Substitutions in an antibody Fv against a Carnobacterium immunity protein

The surface covered by this antibody Fv was a mostly helical face of the putative carnobacteriocin-BM1 immunity protein from Carnobacterium, together with an adjoining loop. It offered hydrophobic side chains interspersed with serines, glutamines and lysines. All structures and binding effects were predicted in silico, and none was measured.

Target sequence: MIKDEKINKIYALVKSALDNTDVKNDKKLSLLLMRIQETSINGELFYDYKKELQPAISMYSIQHNFRVPDDLVKLLALVQTPKAWSGF

Starting Fv: VH: EVQLVQSGAEVKKPGSSVKVSCKASGYTFSDLVLSWVRQAPGQGLEWMGVINPSKGKTNYAQKFQGRVTITADESTSTAYMELSSLRSEDTAVYYCARLNIEGGGTFDYWGQGTLVTVSS VL: NFMLTQPHSVSESPGKTVTISCTRSSGSIEDNYVQWYQQRPGSAPTTVIYENDERPSGVPDRFSGSIDSSSNSASLTISGLKTEDEADYYCQSLDGLPVISVFGGGTKLTVL

The predicted pose of the binder on its target:
Amino acid sequence: MIKDEKINKIYALVKSALDNTDVKNDKKLSLLLMRIQETSINGELFYDYKKELQPAISMYSIQHNFRVPDDLVKLLALVQTPKAWSGF
Amino acid sequence: EVQLVQSGAEVKKPGSSVKVSCKASGYTFSDLVLSWVRQAPGQGLEWMGVINPSKGKTNYAQKFQGRVTITADESTSTAYMELSSLRSEDTAVYYCARLNIEGGGTFDYWGQGTLVTVSS
Amino acid sequence: NFMLTQPHSVSESPGKTVTISCTRSSGSIEDNYVQWYQQRPGSAPTTVIYENDERPSGVPDRFSGSIDSSSNSASLTISGLKTEDEADYYCQSLDGLPVISVFGGGTKLTVL
């Protein structure tokens, strides 16, 4: 996947996820998603997904009957491979 | 210091139920999630499920769905695991363990284990 | 979901180095952190490695963890092997969606 195309997909998924009221109300997750959105606007990739994004989504899941919005599932799947984040 | 202290060994007959307790101390019980993991004699570790004590919400391994019930009592800082319709293959040591999501998903503290023996 | 596969047993002499593998069946080993636990007979497991290569306080630096993406595996390496290292070792990963823990089948380390 081309870097700019990946960044655009990340931006779209984050924007859509932040439209969800339960996501907005999760303070830690929503702040992280806003940081990812800002990074994407600047044409950059987020590098700390295992240390920050994965645990934030897992904690959200725990607080919401072990369920997550589809956009967050897609976001995590899109960013899970470290080679996609190695600065290419 | 974090401690998880479990109830004592149990001997059960097939078809009955067992309820194992896990009393937590040394941290705020409702802040972290607990899991139950079992180990049959000579066998490996088998994850059973997880509970968020502050909400009482659970997620169970598919194998145990419908037979396991995990609960928590915030007032006593105690989690419980109940396994129903016991069979001889349920003979195992049952552990509670604290799940550290922000520590990579590590089980950072374990109870001492509770032997449950199911025999006729 | 994925499985983690370990050798059933390994053995090595005191003072030598042993490596225990943990191979992931589907998806990338890099997608989730790998933990390693030591379990002595009659005792609960204890963490020797978390987050792929981090040691908890009190775990000697002769224990190390690594990831090999080309073989889709994690490894626990114990150098300067001691007789007290004789134990069962388990790898583990947390699948964050849904929240499910996956354990490897375990490896019996014998120190001869």
């Amino acid at each position: 996947m081309i870097k700019d195309e990946k960044i655009n997909k990340i931006y779209a998924l984050v924007k859509s996820a932040l439209d969800n009221t339960d996501v907005k109300n999760d303070k830690k997750l929503s702040l992280l998603l806003m940081r990812i959105q800002e990074t994407s606007i600047n044409g950059e990739l987020f590098y700390d997904y295992k240390k920050e994004l994965q645990p934030a989504i897992s904690m959200y899941s725990i607080q919401h009957n072990f369920r997550v919005p589809d956009d967050l599932v897609k976001l995590l799947a899109l960013v899970q491979t470290p080679k996609a984040w190695s600065g290419f | 210091e974090v401690q998880l202290v479990q109830s004592g060994a149990e001997v059960k007959k097939p078809g009955s139920s067992v309820k194992v307790s896990c009393k937590a101390s040394g941290y705020t019980f409702s802040d972290l999630v607990l899991s139950w993991v079992r180990q049959a004699p000579g066998q490996g570790l088998e994850w059973m499920g997880v509970i968020n004590p502050s909400k009482g919400k659970t997620n169970y391994a598919q194998k145990f769905q419908g037979r396991v019930t995990i609960t928590a009592d915030e007032s006593t800082s105690t989690a419980y695991m109940e396994l129903s319709s016991l069979r001889s293959e349920d003979t195992a040591v049952y552990y509670c363990a604290r799940l550290n999501i922000e520590g990579g998903g590590t089980f950072d503290y374990w109870g001492q284990g509770t032997l449950v023996t199911v025999s006729s | 979901n994925f499985m983690l596969t370990q050798p059933h047993s390994v053995s090595e002499s005191p003072g030598k180095t042993v490596t225990i593998s943990c191979t992931r069946s589907s998806g990338s080993i890099e997608d989730n952190y790998v933990q390693w636990y030591q379990q002595r007979p009659g005792s609960a497991p204890t963490t020797v490695i978390y987050e792929n290569d981090e040691r908890p306080s009190g775990v000697p630096d002769r224990f190390s963890g690594s990831i090999d993406s080309s073989s889709n595996s994690a490894s626990l390496t114990i150098s300067g092997l001691k007789t007290e290292d004789e134990a069962d070792y388990y790898c583990q990963s947390l699948d964050g969606l849904p929240v499910i823990s996956v354990f490897g089948g375990g490896t019996k380390l014998t120190v001869l």

Residues are numbered sequentially along each chain, without an antibody numbering scheme. At the start, heavy Val33, Val50, Asn52, Lys57 and Asn59 gathered around target Ile62 and Phe66, while CDR-H3 reached target Met59 and Lys28. CDR-L1 lay against target Lys50 and Gln54, and CDR-L3 set light Leu97 among target Ile57, Val68, Val73 and Leu76. Each mutant was made from, and compared with, the best design so far, called the template.

The mutant with light E30L and L97F was predicted to bind less strongly than the template. Light Glu30 had made a backbone hydrogen bond to target Lys50, and light Leu97 had occupied the aliphatic patch around target Val73. The mutant could not be placed reliably, so its contacts were unknown. A rigid phenyl ring may have fitted that patch poorly, but neither substitution could be blamed alone.

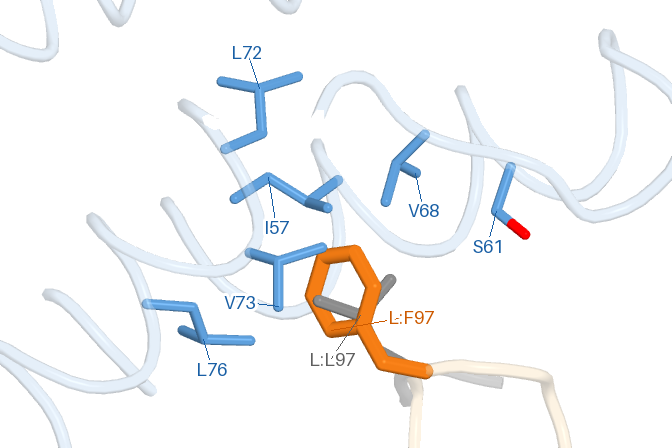
Light L97F, laid onto the template's pose near target Ile57, Val68, Val73 and Leu76, with the old side chain gray, the new one orange and target residues blue. These views use one predicted model apiece and draw its polar contacts as dashes; the text counts only contacts that most of the models share.

The computed verdict on light N32D with Y33S was reduced binding. In CDR-L1, Asn32 had only grazed target Gln54, whereas Tyr33 had rested against target Lys50. The pair added a negative charge and removed an aromatic ring, but no dependable binding geometry emerged to show which mattered.

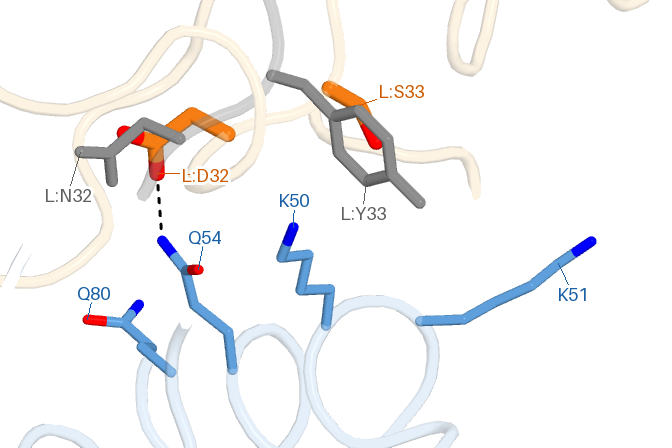
Light N32D and Y33S with target Lys50, Lys51, Gln54 and Gln80.

Light N32S together with Y33E lowered predicted affinity. A glutamate might seem a good partner for target Lys50, but it lacks the broad face with which the tyrosine had covered that side chain. The mutant's placement was uncertain, leaving no evidence that a salt bridge formed in exchange.

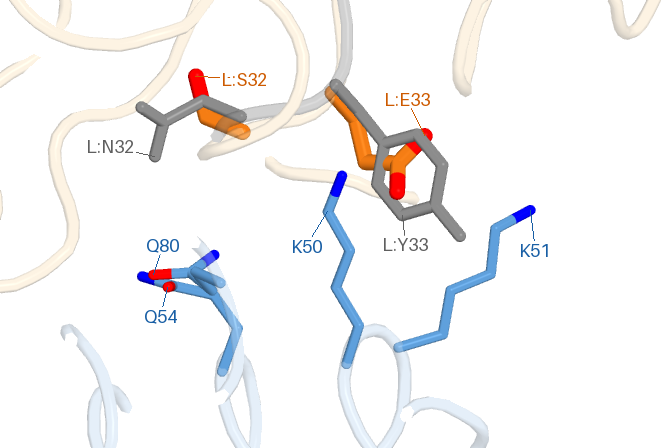
Light N32S and Y33E with target Lys50, Lys51, Gln54 and Gln80.

When heavy I101Y and light G96N were assessed together, modelled binding was weaker than the template's. Heavy Ile101 had lain against target Met59 and Ile62, and the backbone of light Gly96 had hydrogen-bonded to target Ser58. Both substitutions added bulk within the interface, although crowding remained a guess without a trustworthy complex.

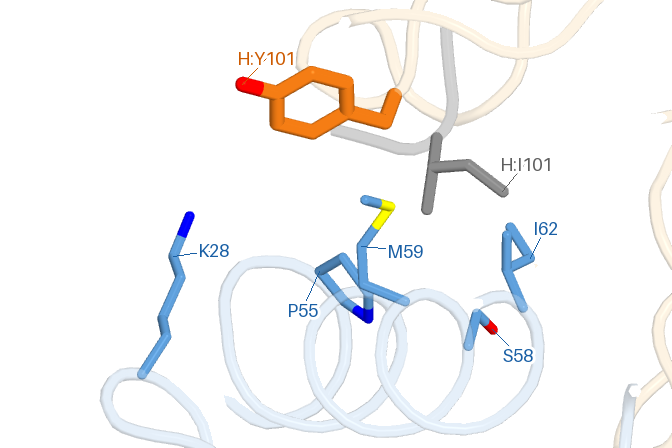
Heavy I101Y, laid onto the template's pose near target Pro55, Ser58, Met59 and Ile62.

For light G96Y with L97M, the prediction was reduced binding. These CDR-L3 neighbors had supplied the hydrogen bond to target Ser58 and the packing in the aliphatic patch. Again the new contacts could not be resolved. A large ring beside a flexible methionine may have disturbed the seating of the loop. The starting design remained the template.

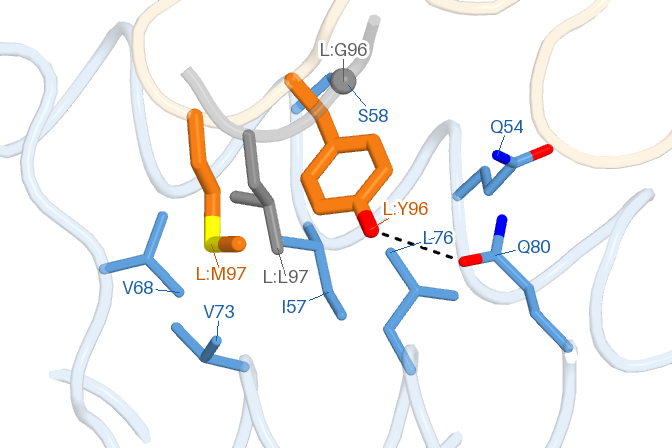
Light G96Y and L97M with target Gln54, Ile57, Ser58, Val68, Val73 and Leu76.

Light P98T raised predicted affinity by a large margin. The proline had made no consistent contact, and the threonine only brushed target Ser61 and Phe66. The clearer change was next door, where light Leu97 gained a backbone hydrogen bond to target Ser61 and gave up its packing on target Ile57. Proline restricts the backbone, so its replacement plausibly let CDR-L3 settle more favorably. This mutant became the template.

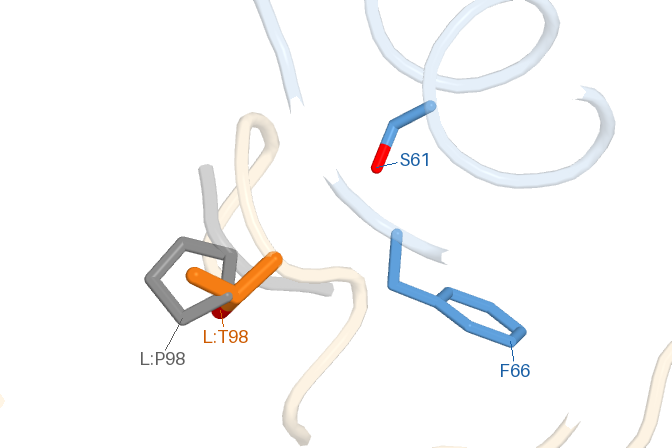
Light P98T with target Ser61 and Phe66.

The mutant carrying heavy N59F and light N32Y was predicted to bind far less strongly than the template. Heavy Phe59 lay against target Phe66, as the asparagine had. Light Tyr32 traded glancing contact with target Lys50 and Gln54 for a hydrogen bond to target Gln80, while light Leu97 lost touch with target Val68. The larger rings may have shifted the Fv, though these contacts hardly explained so large a loss.

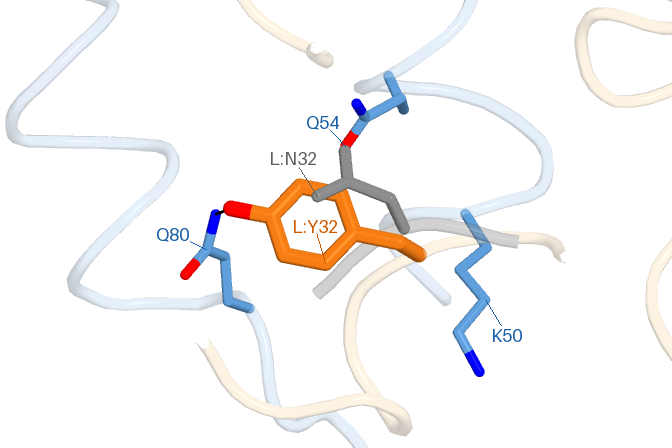
Light N32Y with target Lys50, Gln54 and Gln80.

The modelled verdict on light G96R with T98G was greatly reduced binding. The arginine reached target Ala77 and Gln80, but its position no longer made the backbone hydrogen bond to target Ser58, which the new glycine merely skimmed. Light Leu97 also lost its bond to target Ser61, and light Val99 left target Ile62. A long side chain and a more flexible backbone may together have unseated CDR-L3.

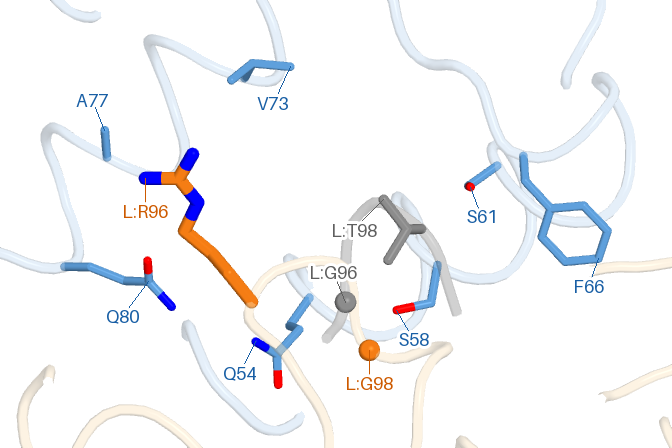
Light G96R and T98G with target Ser58, Ser61, Phe66, Ala77 and Gln80.

Heavy N52L combined with light G96T raised predicted affinity. Light Thr96 kept the backbone bond to target Ser58 and added packing against target Gln54, Ile57 and Leu76, apparently filling space that glycine had left empty. Heavy Leu52 gave up the asparagine's hydrogen bond to the backbone of target Ile62, but still lay against that residue and also reached target Met59. Nearby, heavy Lys57 gained contact with target Ile62 and a hydrogen bond to target Asn65, while heavy Val50 and Ile101 withdrew from target Phe66 and Ile62, respectively. This comparison alone could not divide the credit. Both substitutions joined light P98T in the template.

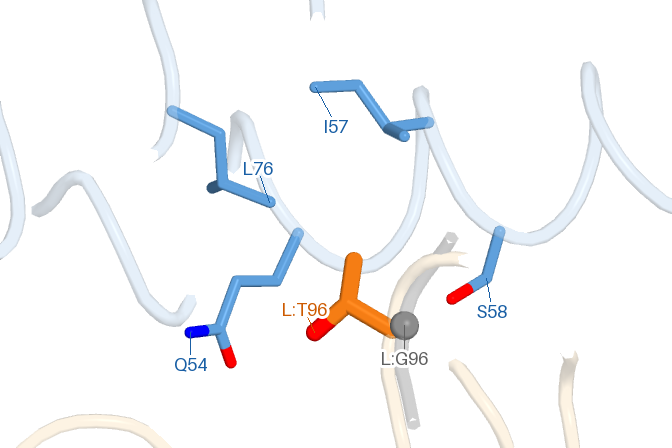
Light G96T with target Gln54, Ile57, Ser58 and Leu76.

The light E30G mutant was expected to bind about as strongly as the template. The hydrogen bond to target Lys50 used the backbone, so glycine preserved it, and light Asp31 gained a backbone bond to target Gln80. The glutamate side chain thus seemed dispensable, but the template stayed as it was.

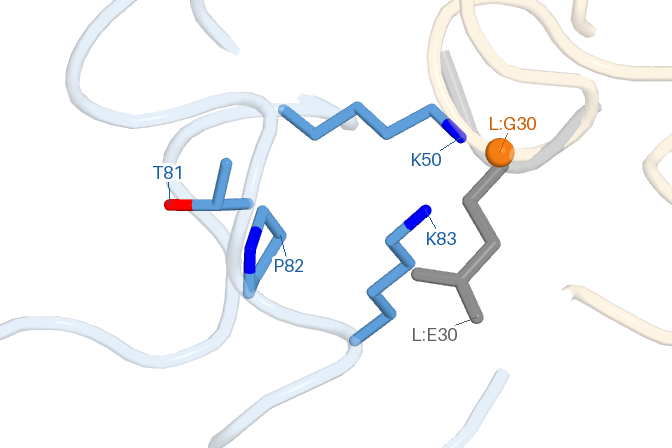
Light E30G with target Lys50, Thr81, Pro82 and Lys83.

For light L97P, the computed verdict was essentially unchanged binding. Proline retained the backbone bond to target Ser61 and the packing on target Val68 and Val73, without reaching Leu76. Elsewhere, gains such as heavy Val50 meeting target Phe66 accompanied losses such as heavy Val33 leaving target Ile62. A compact nonpolar ring appeared adequate for this patch, although it was not carried forward.

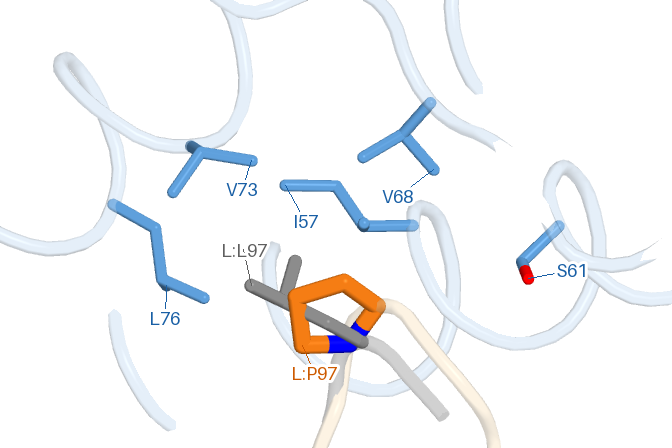
Light L97P with target Ile57, Ser61, Val68, Val73 and Leu76.

Heavy L52N left predicted affinity about the same. The restored asparagine recovered its hydrogen bond to the backbone of target Ile62 and lost the contact with target Met59, and several neighboring contacts reverted too. Because this mutant still carried light Thr96, it pointed to G96T as the main source of the earlier paired gain. The template kept heavy Leu52.

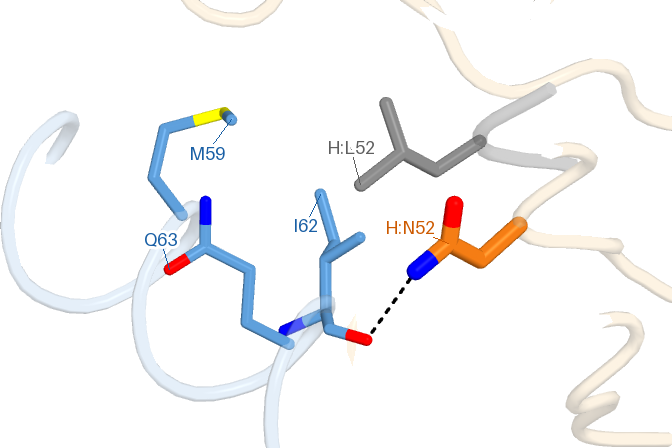
Heavy L52N with target Met59, Ile62 and Gln63.

With heavy I101F and light E30S, the Fv was modelled to bind roughly as well as the template. The phenylalanine covered target Pro55, Ser58 and Met59 just as isoleucine had, and the serine maintained the backbone bond to target Lys50. The extra hydrophobic bulk found no new partner, which may explain why it brought no advantage.

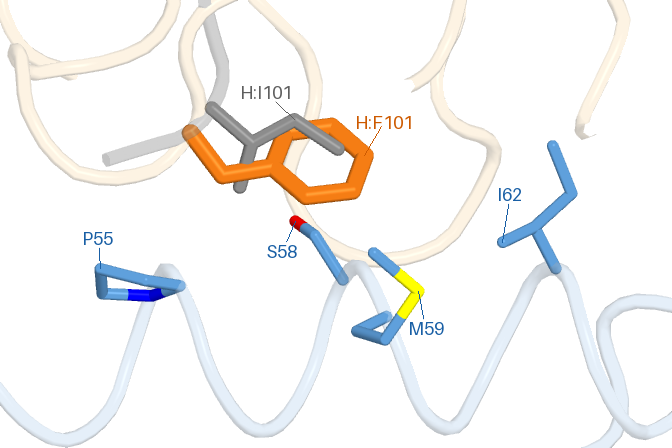
Heavy I101F with target Pro55, Ser58, Met59 and Ile62.

The prediction for light E30D with Y33S was little change in binding. Aspartate kept the backbone bond to target Lys50, whereas serine lost the tyrosine's packing against target Lys50 and Lys51. The ring therefore seemed unnecessary in this template. The earlier loss involving Y33S may have come from its partner, light N32D, or from greater reliance on the ring before the template changed.

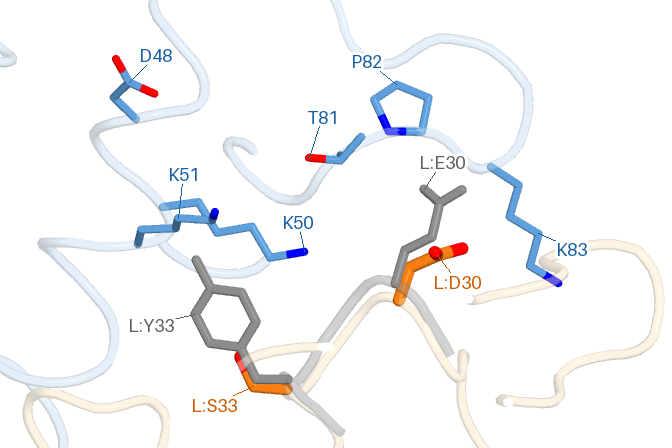
Light E30D and Y33S with target Asp48, Lys50, Lys51 and Lys83.

Heavy E102P kept computed affinity about level. The glutamate had formed a salt bridge with target Lys28 and leaned on target Pro55, while proline made only faint contact with the latter. Surface salt bridges often contribute little because both charges are well solvated when apart, and that may have applied here.

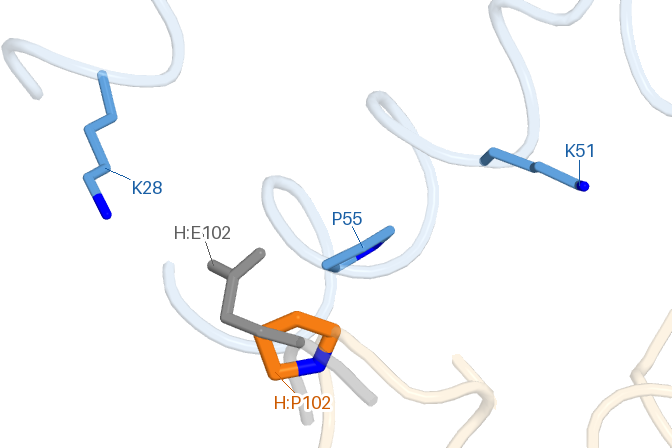
Heavy E102P with target Lys28, Lys51 and Pro55.

The mutant with heavy E102D and light E30G was predicted to bind much like the template. The shorter aspartate held the salt bridge to target Lys28 but no longer rested on target Pro55. Glycine again preserved the bond to target Lys50, and light Asp31 again gained one to target Gln80. Neither position appeared to need a long side chain.

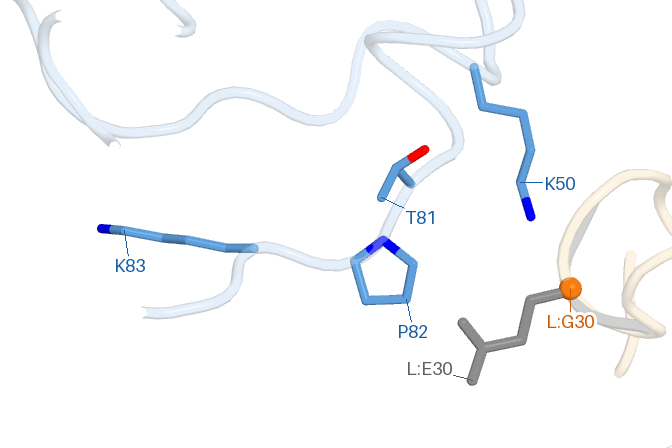
Light E30G with target Lys50, Thr81, Pro82 and Lys83.

The modelled verdict on heavy T58R with E102P was nearly unchanged binding. Arginine, like threonine, scarcely reached target Phe66, and proline again removed the salt bridge to target Lys28. Heavy Val50 and Lys57 picked up contacts with target Phe66 and Gln63, respectively, without evident net benefit. The template was retained.

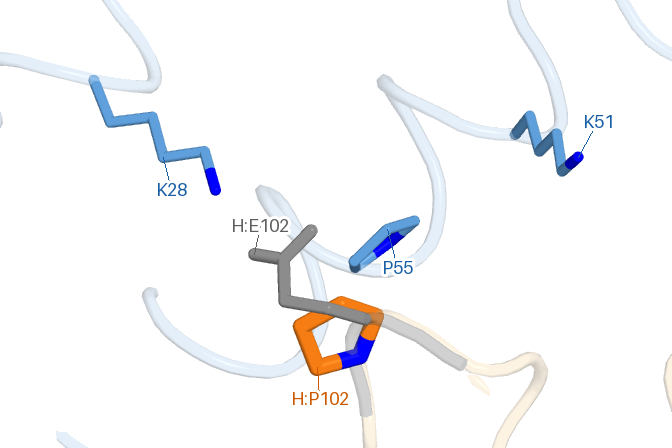
Heavy E102P with target Lys28, Lys51 and Pro55.

The best design overall carried heavy N52L, light G96T and light P98T. Its interface was modelled with confidence, and its predicted binding was far better than that of the starting Fv.

Final Fv: VH: EVQLVQSGAEVKKPGSSVKVSCKASGYTFSDLVLSWVRQAPGQGLEWMGVILPSKGKTNYAQKFQGRVTITADESTSTAYMELSSLRSEDTAVYYCARLNIEGGGTFDYWGQGTLVTVSS VL: NFMLTQPHSVSESPGKTVTISCTRSSGSIEDNYVQWYQQRPGSAPTTVIYENDERPSGVPDRFSGSIDSSSNSASLTISGLKTEDEADYYCQSLDTLTVISVFGGGTKLTVL

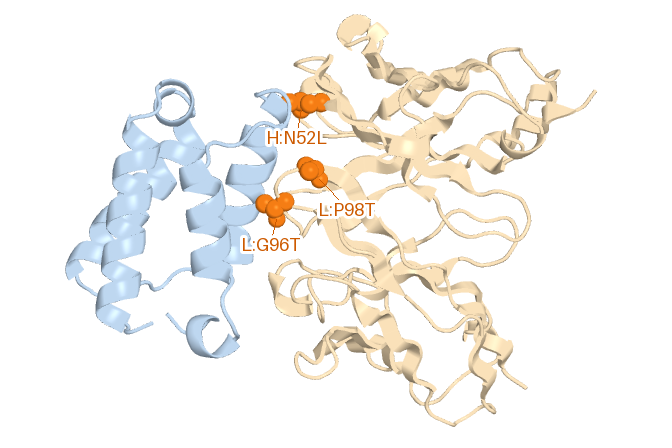
The whole final complex, with the target pale blue, the binder pale orange and side chains that differ from the start as orange spheres.

Against this target, the predictions chiefly favored a well-seated CDR-L3, with backbone hydrogen bonds to target Ser58 and Ser61. They preferred a small branched threonine at light 96, threonine over proline at light 98, and an aliphatic residue, leucine or proline, at light 97 against target Val68 and Val73. The heavy chain covered target Met59, Ile62 and Phe66, accepting leucine or asparagine at heavy 52 and isoleucine or phenylalanine at heavy 101. The charges at light 30 and heavy 102 appeared optional. The predictions disfavored mutants with asparagine, tyrosine or arginine at light 96, phenylalanine or methionine at light 97, or a replacement for light Asn32, although each of those warnings rested on paired substitutions.